# Mutating a nanobody against a Campylobacter DnaJ domain-containing protein

A helical tyrosine stood out at this site on a DnaJ domain-containing protein from Campylobacter, because both CDR1 and CDR2 of the starting nanobody leaned against it.

Target sequence: KLRYEQIYDFNQKNKQENHQKQENKEFKITLEQAYEILQCQINDDFETIKKNYRKLAKEYHYDSLNSKEIPPKLLKIAQEMMRKINLAYEIIKQARGI

Starting nanobody: EVQLVESGGGVVQPGGSLRLSCVASRIPISNRIMAWYRQTPGNQRDWLATIFLFDVISYADSVKGRFTVSRDNAKNTVYLQMNSLRPEDTALYYCRDLKDDYWGQGTLVTVSS

Here is the predicted structure of the unmutated complex.
Amino acid sequence: KLRYEQIYDFNQKNKQENHQKQENKEFKITLEQAYEILQCQINDDFETIKKNYRKLAKEYHYDSLNSKEIPPKLLKIAQEMMRKINLAYEIIKQARGI
Amino acid sequence: EVQLVESGGGVVQPGGSLRLSCVASRIPISNRIMAWYRQTPGNQRDWLATIFLFDVISYADSVKGRFTVSRDNAKNTVYLQMNSLRPEDTALYYCRDLKDDYWGQGTLVTVSS
Repeated sequence: KLRYEQIYDFNQKNKQENHQKQENKEFKITLEQAYEILQCQINDDFETIKKNYRKLAKEYHYDSLNSKEIPPKLLKIAQEMMRKINLAYEIIKQARGI
Repeated sequence: EVQLVESGGGVVQPGGSLRLSCVASRIPISNRIMAWYRQTPGNQRDWLATIFLFDVISYADSVKGRFTVSRDNAKNTVYLQMNSLRPEDTALYYCRDLKDDYWGQGTLVTVSS
């Protein structure tokens, strides 16, 4: 039988590993990656983060791209980036208790 | 006022290389979708490549493997590295900001023996 210390250490590693696996499996983004996606610093005030989010969301919004001389395959790429941008914003809001 | 200015065009032999630059003013390019197009007389503009946030890049099949896009945010510049050039690459090359639909004036590339 495993000792409590071995079980405890194993559970802590599994929690960290499961967190990373869940994020990868669900196409989740870490908090550090969320700041990188929004081109923000960890210590930026939230108003700056919101402004950057809004700029990026407008850049990648489907309606902004649909009416231009743009090959259809680019719309799929833009949509996936919009998903990442939205997820990054939600992750930062959650981390800051908003 | 916002401007995109292409440069680096010229005359090269088949198989040669050129690097085009697109310098943007009054807008930072770091979070913008930027693209390269080209046009021959009497034809519509052909899309060549697009660079997205995180330096994700998509290329047209006709240039994939020969052309490379990059950007330098500090210089507010997008580059088009063109290798293994062919006579059919002769065209006026344009840089474009997709969000606000700004275009440069173009830079001429001529590939000729």

Numbering runs sequentially along each chain rather than by an antibody scheme, making that target tyrosine Y60. Around it, CDR1 met target L56 and E59, CDR2 covered a hydrophobic helical face comprising L74, I77, A78 and M81, and CDR3 reached the target loop from K68 to I70.

Nothing here was measured: the structures were predicted, and a computational model judged the binding changes from them. Each mutant was built on and compared with the reference, the best design up to that point.

## 1. R32K

In CDR1, R32K improved predicted binding. The arginine had rested against target E59, and the lysine kept that contact while adding a salt bridge. Since both are positive, the gain probably came from better placement of the charge. Although binder F52 lost touch with target M81, this mutant became the reference.

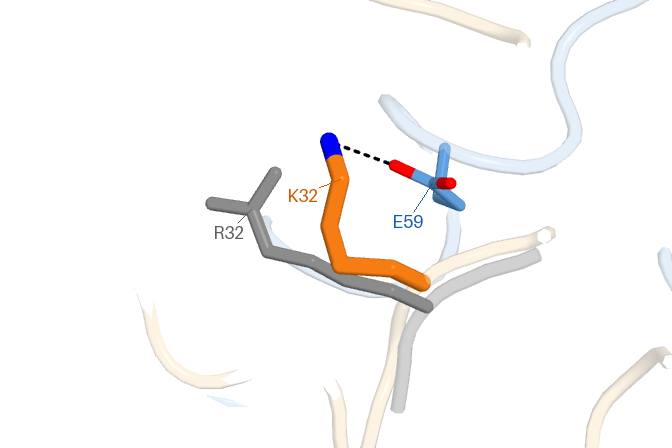
R32K beside target E59, with the old side chain in gray, the new one in orange and the target in blue. These views use one predicted model apiece and draw its polar contacts as dashes; the text goes by what most predictions agree on, which may be fewer bonds.

## 2. F52Y

The CDR2 mutation F52Y was computed to be strongly unfavorable. Like phenylalanine, tyrosine lay against target Y60, L74, I77 and A78, and it also hydrogen-bonded to the L74 backbone. That bond may not have repaid the cost of burying a hydroxyl in such nonpolar surroundings.

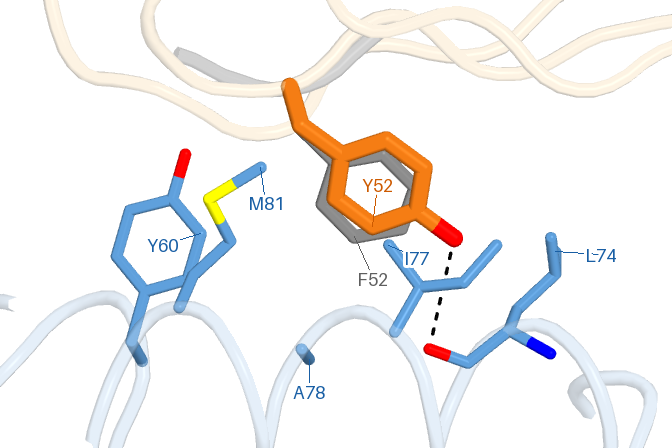
F52Y among target Y60, L74, I77, A78 and M81.

## 3. I33S/F52S

Placing serines in CDR1 and CDR2 with I33S/F52S greatly reduced predicted binding. Binder I33 had packed against target E59, Y60 and L65, sharing Y60 with F52. The mutant could not be placed reliably on the target. Loss of hydrophobic bulk was a likely cause, though the two mutations could not be separated.

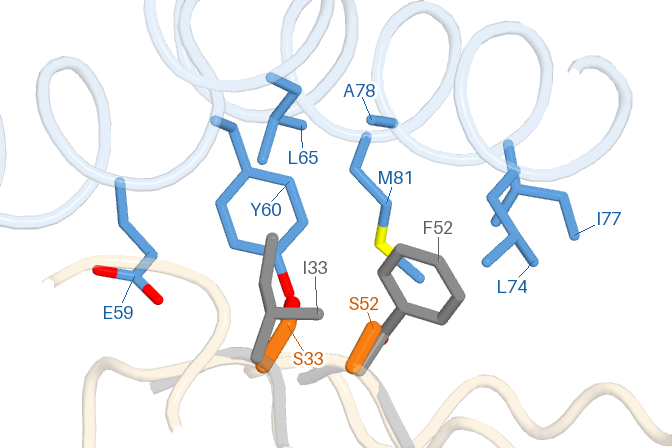
I33S/F52S overlaid on the reference pose, near target E59, Y60, L65 and L74.

## 4. I33S/T50R

The calculation heavily disfavored I33S/T50R, another pairing of CDR1 and CDR2 mutations. Binder T50 had sat against target L74, and no trustworthy pose emerged for the mutant. A long, charged arginine beside that leucine, the loss of the isoleucine's packing, or both could have been responsible.

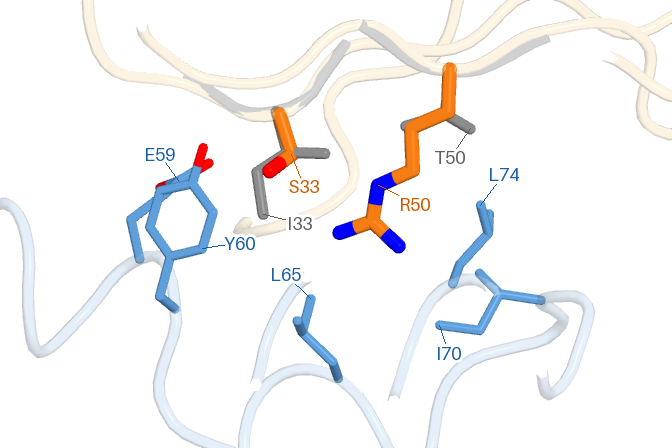
I33S/T50R overlaid on the reference pose, with target E59, Y60, L65, I70 and L74.

## 5. F52I

F52I, in CDR2, was predicted to weaken binding. Isoleucine kept target Y60 and reached M81 but gave up L74, I77 and A78. Nearby contacts shifted both ways, with binder L53 gaining target M81 while V56 lost it. A shorter, branched side chain apparently could not span the patch as the flat ring had.

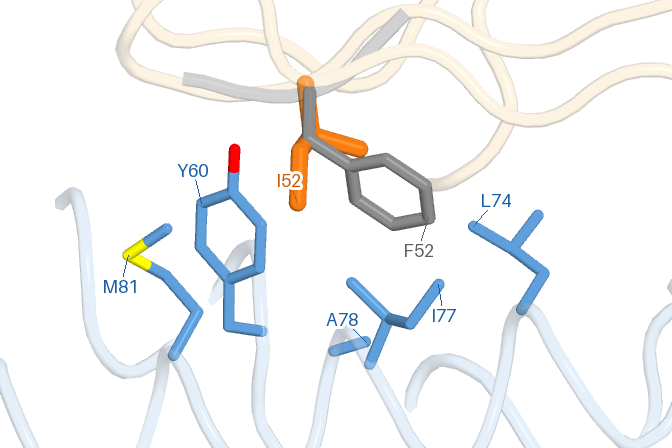
F52I with target Y60, L74, I77, A78 and M81.

## 6. T50K

With T50K alone in CDR2, predicted binding was sharply reduced. The threonine had touched target L74, whereas the lysine mutant yielded no dependable pose to inspect. Together with the arginine-containing mutant, this suggested little tolerance for a long, positive side chain against that hydrophobic surface.

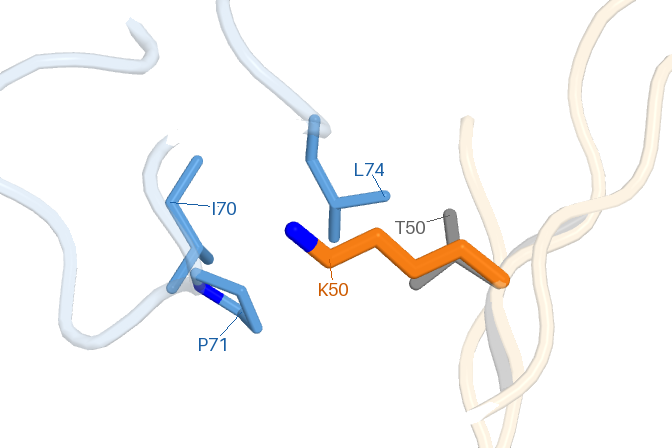
T50K superimposed on the reference pose, beside target I70, P71 and L74.

## 7. L98I

The CDR3 mutation L98I greatly improved predicted binding. Leucine had packed against target I70, while isoleucine engaged both I70 and K68, and binder D101 also came against K68. Moving the branch closer to the backbone may have fitted this target loop better without sacrificing hydrophobicity. The mutation joined R32K in the reference.

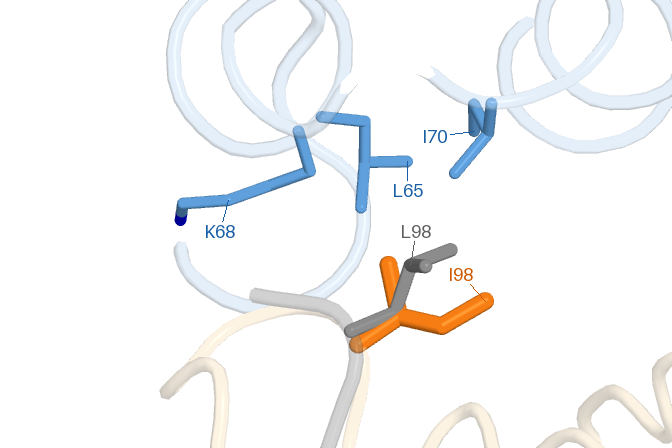
L98I with target L65, K68 and I70.

## 8. F52L

Back in CDR2, F52L was computed to be unfavorable. Leucine retained all the ring's target partners and added M81, although framework W47 lost target L74. Reaching the same residues was evidently not enough, perhaps because an aliphatic side chain fitted them less closely than an aromatic face.

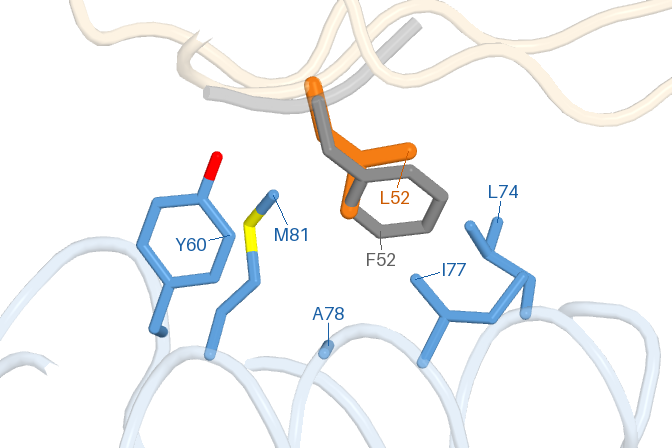
F52L amid target Y60, L74, I77, A78 and M81.

## 9. K99H

Predicted binding was essentially unchanged by K99H in CDR3. Histidine preserved the packing against target K58 and E59 and the main-chain hydrogen bond to K68, adding hydrogen bonds to S64 and the K58 backbone. These may simply have replaced bonds to water. The reference kept its lysine.

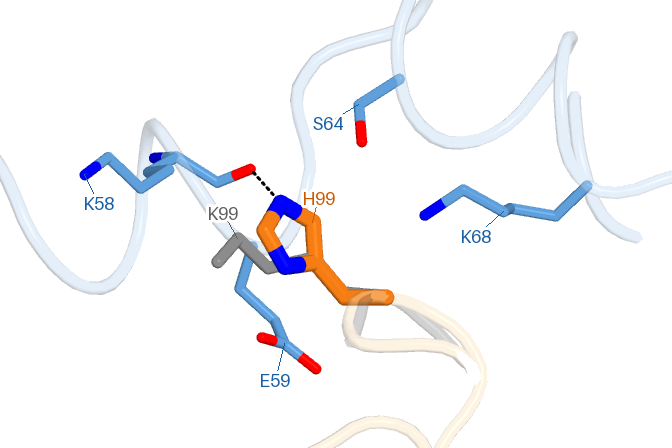
K99H near target K58, E59, S64 and K68.

## 10. Y59F

Y59F, in CDR2, was neither favored nor disfavored by the calculation. Both residues hydrogen-bonded to target K73 through their own backbone, which plausibly made the hydroxyl dispensable. Contacts shifted elsewhere without net benefit, and the mutation was not retained.

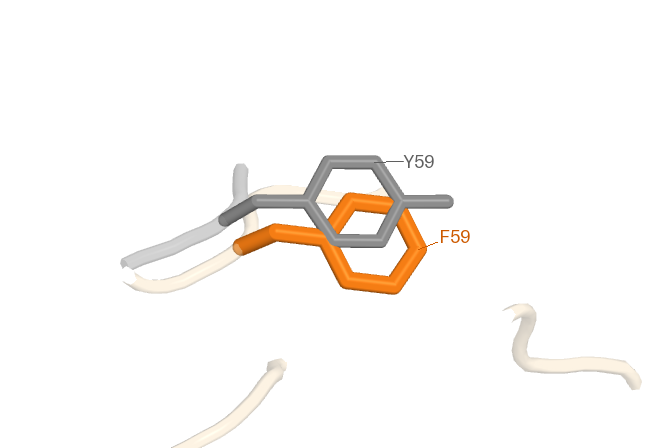
Y59F, with no target residue near enough to be drawn.

## 11. P28D/L53P

Combining CDR1 and CDR2 mutations in P28D/L53P was predicted to weaken binding severely. Neither residue at binder position 28 made a persistent target contact. L53 had touched target Q39, L56 and Y60 and formed a main-chain hydrogen bond to Y60, whereas proline kept only the Y60 packing. This pointed toward the proline, but the pair could not establish that.

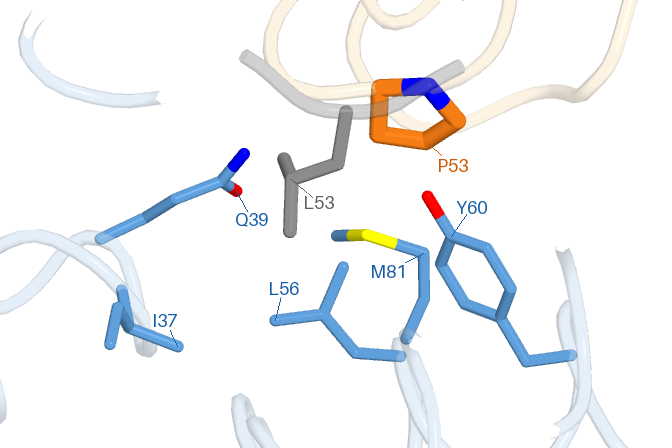
L53P from the double mutant, with target I37, Q39, L56, Y60 and M81.

## 12. L53P

On its own, L53P was strongly disfavored by the calculation, so P28D was not needed for a large loss. Proline still touched target L56 and Y60, but the hydrogen bond to Y60 disappeared again, plausibly because proline has no amide hydrogen. Binder R96 and I98 also lost contacts with target K68, suggesting a wider disturbance.

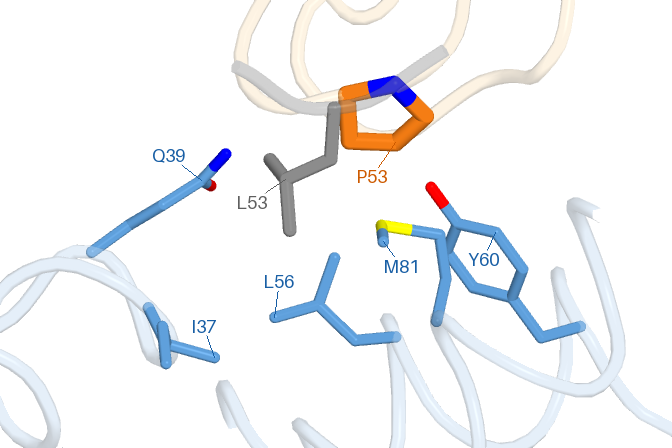
L53P beside target I37, Q39, L56, Y60 and M81.

## 13. F52W

Enlarging the CDR2 ring with F52W greatly reduced predicted binding. Tryptophan added target L65 and M81 to the phenylalanine's partners, and framework R45 formed a salt bridge with target E69. However, binder N31 lost target L56 and binder I98 lost target K68. The bulkier ring may have pushed the nanobody into a poorer overall fit.

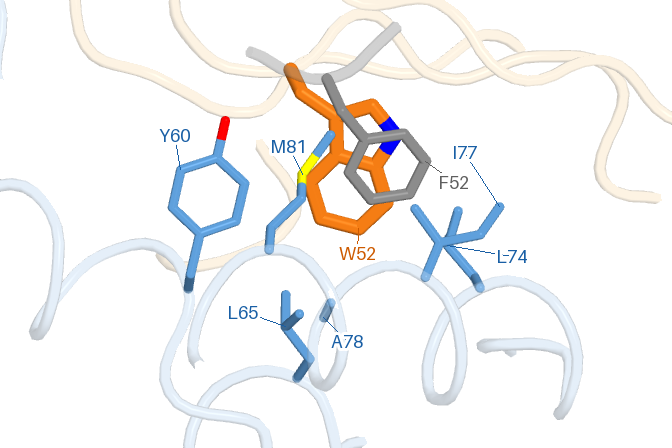
F52W among target Y60, L65, L74, I77, A78 and M81.

## 14. N31F/F54N

N31F/F54N, spanning CDR1 and CDR2, was predicted to strengthen binding. Where N31 had touched only target L56, F31 spread across Q39, N52, K55 and L56, and neighboring binder S30 gained a hydrogen bond to Q39. F54 had rested on target E36 and I37, while N54 merely grazed I37. The broader CDR1 contact may have outweighed that loss, but neither mutation was tested alone. Both entered the reference.

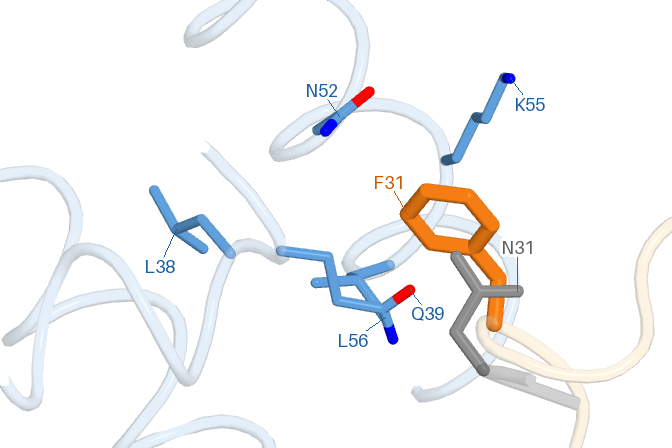
N31F with target L38, Q39, N52, K55 and L56.

## 15. F52Y

Repeated on the updated reference, F52Y was computed to be unfavorable. This time tyrosine kept target L74 and I77 but lost Y60 and A78, and framework W47 slipped off target K73 and L74. The contacts differed from the earlier attempt, yet again suggested that the hydroxyl was hard to accommodate.

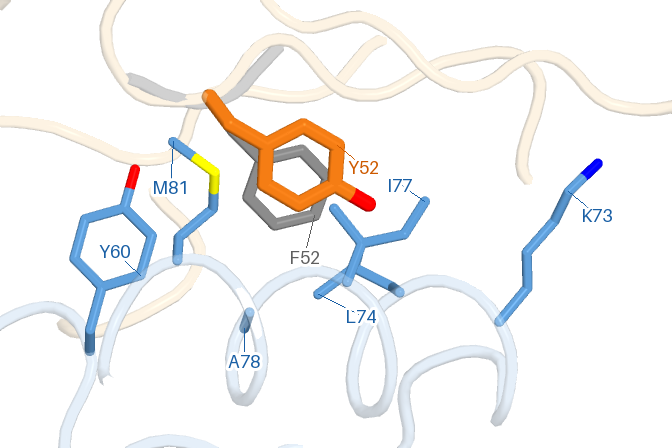
F52Y near target Y60, K73, L74, I77, A78 and M81.

## 16. D101N

In CDR3, D101N left predicted binding about where it was. Aspartate had only brushed target K68, and asparagine settled against it more fully. The negative charge therefore seemed to contribute little despite the nearby lysine. D101 stayed in the reference.

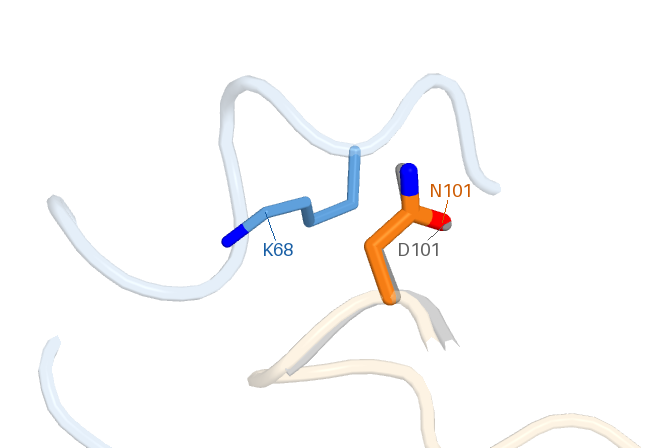
D101N next to target K68.

## 17. K99T

The CDR3 mutation K99T was computed to be roughly neutral and was not kept. Threonine traded packing against target K58 for L65 and added a hydrogen bond to E59. As with histidine, the main-chain bond to target K68 survived, suggesting that the backbone mattered more here than side-chain identity.

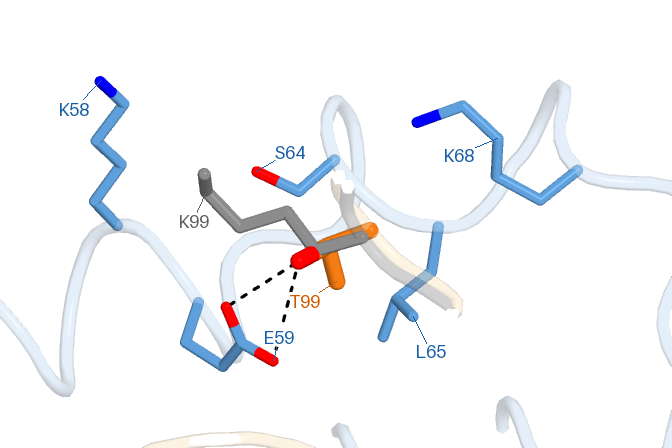
K99T with target K58, E59, S64, L65 and K68.

## What the predictions favored

The best design was the N31F/F54N mutant, which carried N31F/R32K/F54N/L98I in all. Its predicted binding was greatly improved over the start, and its interface was modelled with confidence.

Final nanobody: EVQLVESGGGVVQPGGSLRLSCVASRIPISFKIMAWYRQTPGNQRDWLATIFLNDVISYADSVKGRFTVSRDNAKNTVYLQMNSLRPEDTALYYCRDIKDDYWGQGTLVTVSS

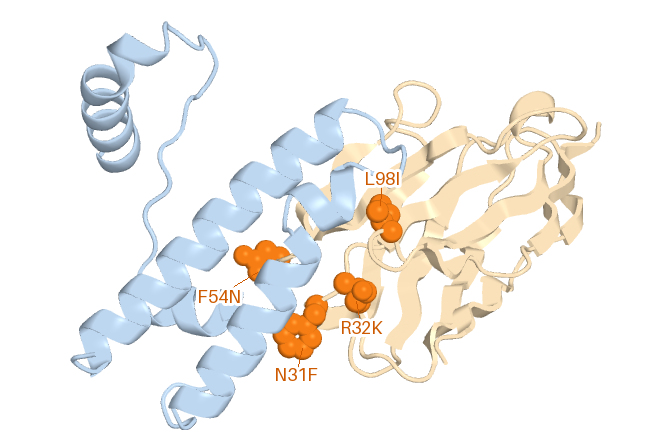
The final complex, with the target in pale blue, the nanobody in pale orange and side chains that differ from the start as orange spheres.

The predictions favored closely fitted hydrophobic packing around target Y60 and L74, supplied by binder I33, W47, T50, F52 and L53. At position 52, phenylalanine outperformed smaller aliphatic residues, tyrosine and tryptophan. Leucine at 53 provided both packing and a backbone able to bond to Y60.

Around that core, the calculation preferred lysine at binder position 32 for target E59, isoleucine at 98 against target K68 and I70, and phenylalanine at 31 paired with asparagine at 54. Binder positions 59, 99 and 101 tolerated the replacements tried, without predicted gain.

The predictions argued against proline at binder position 53, long positive side chains at 50, and shrinking 33 and 52 together to serine. Extra contacts or hydrogen bonds alone did not reliably improve predicted binding, and the favored designs all left the hydrophobic core residues in place.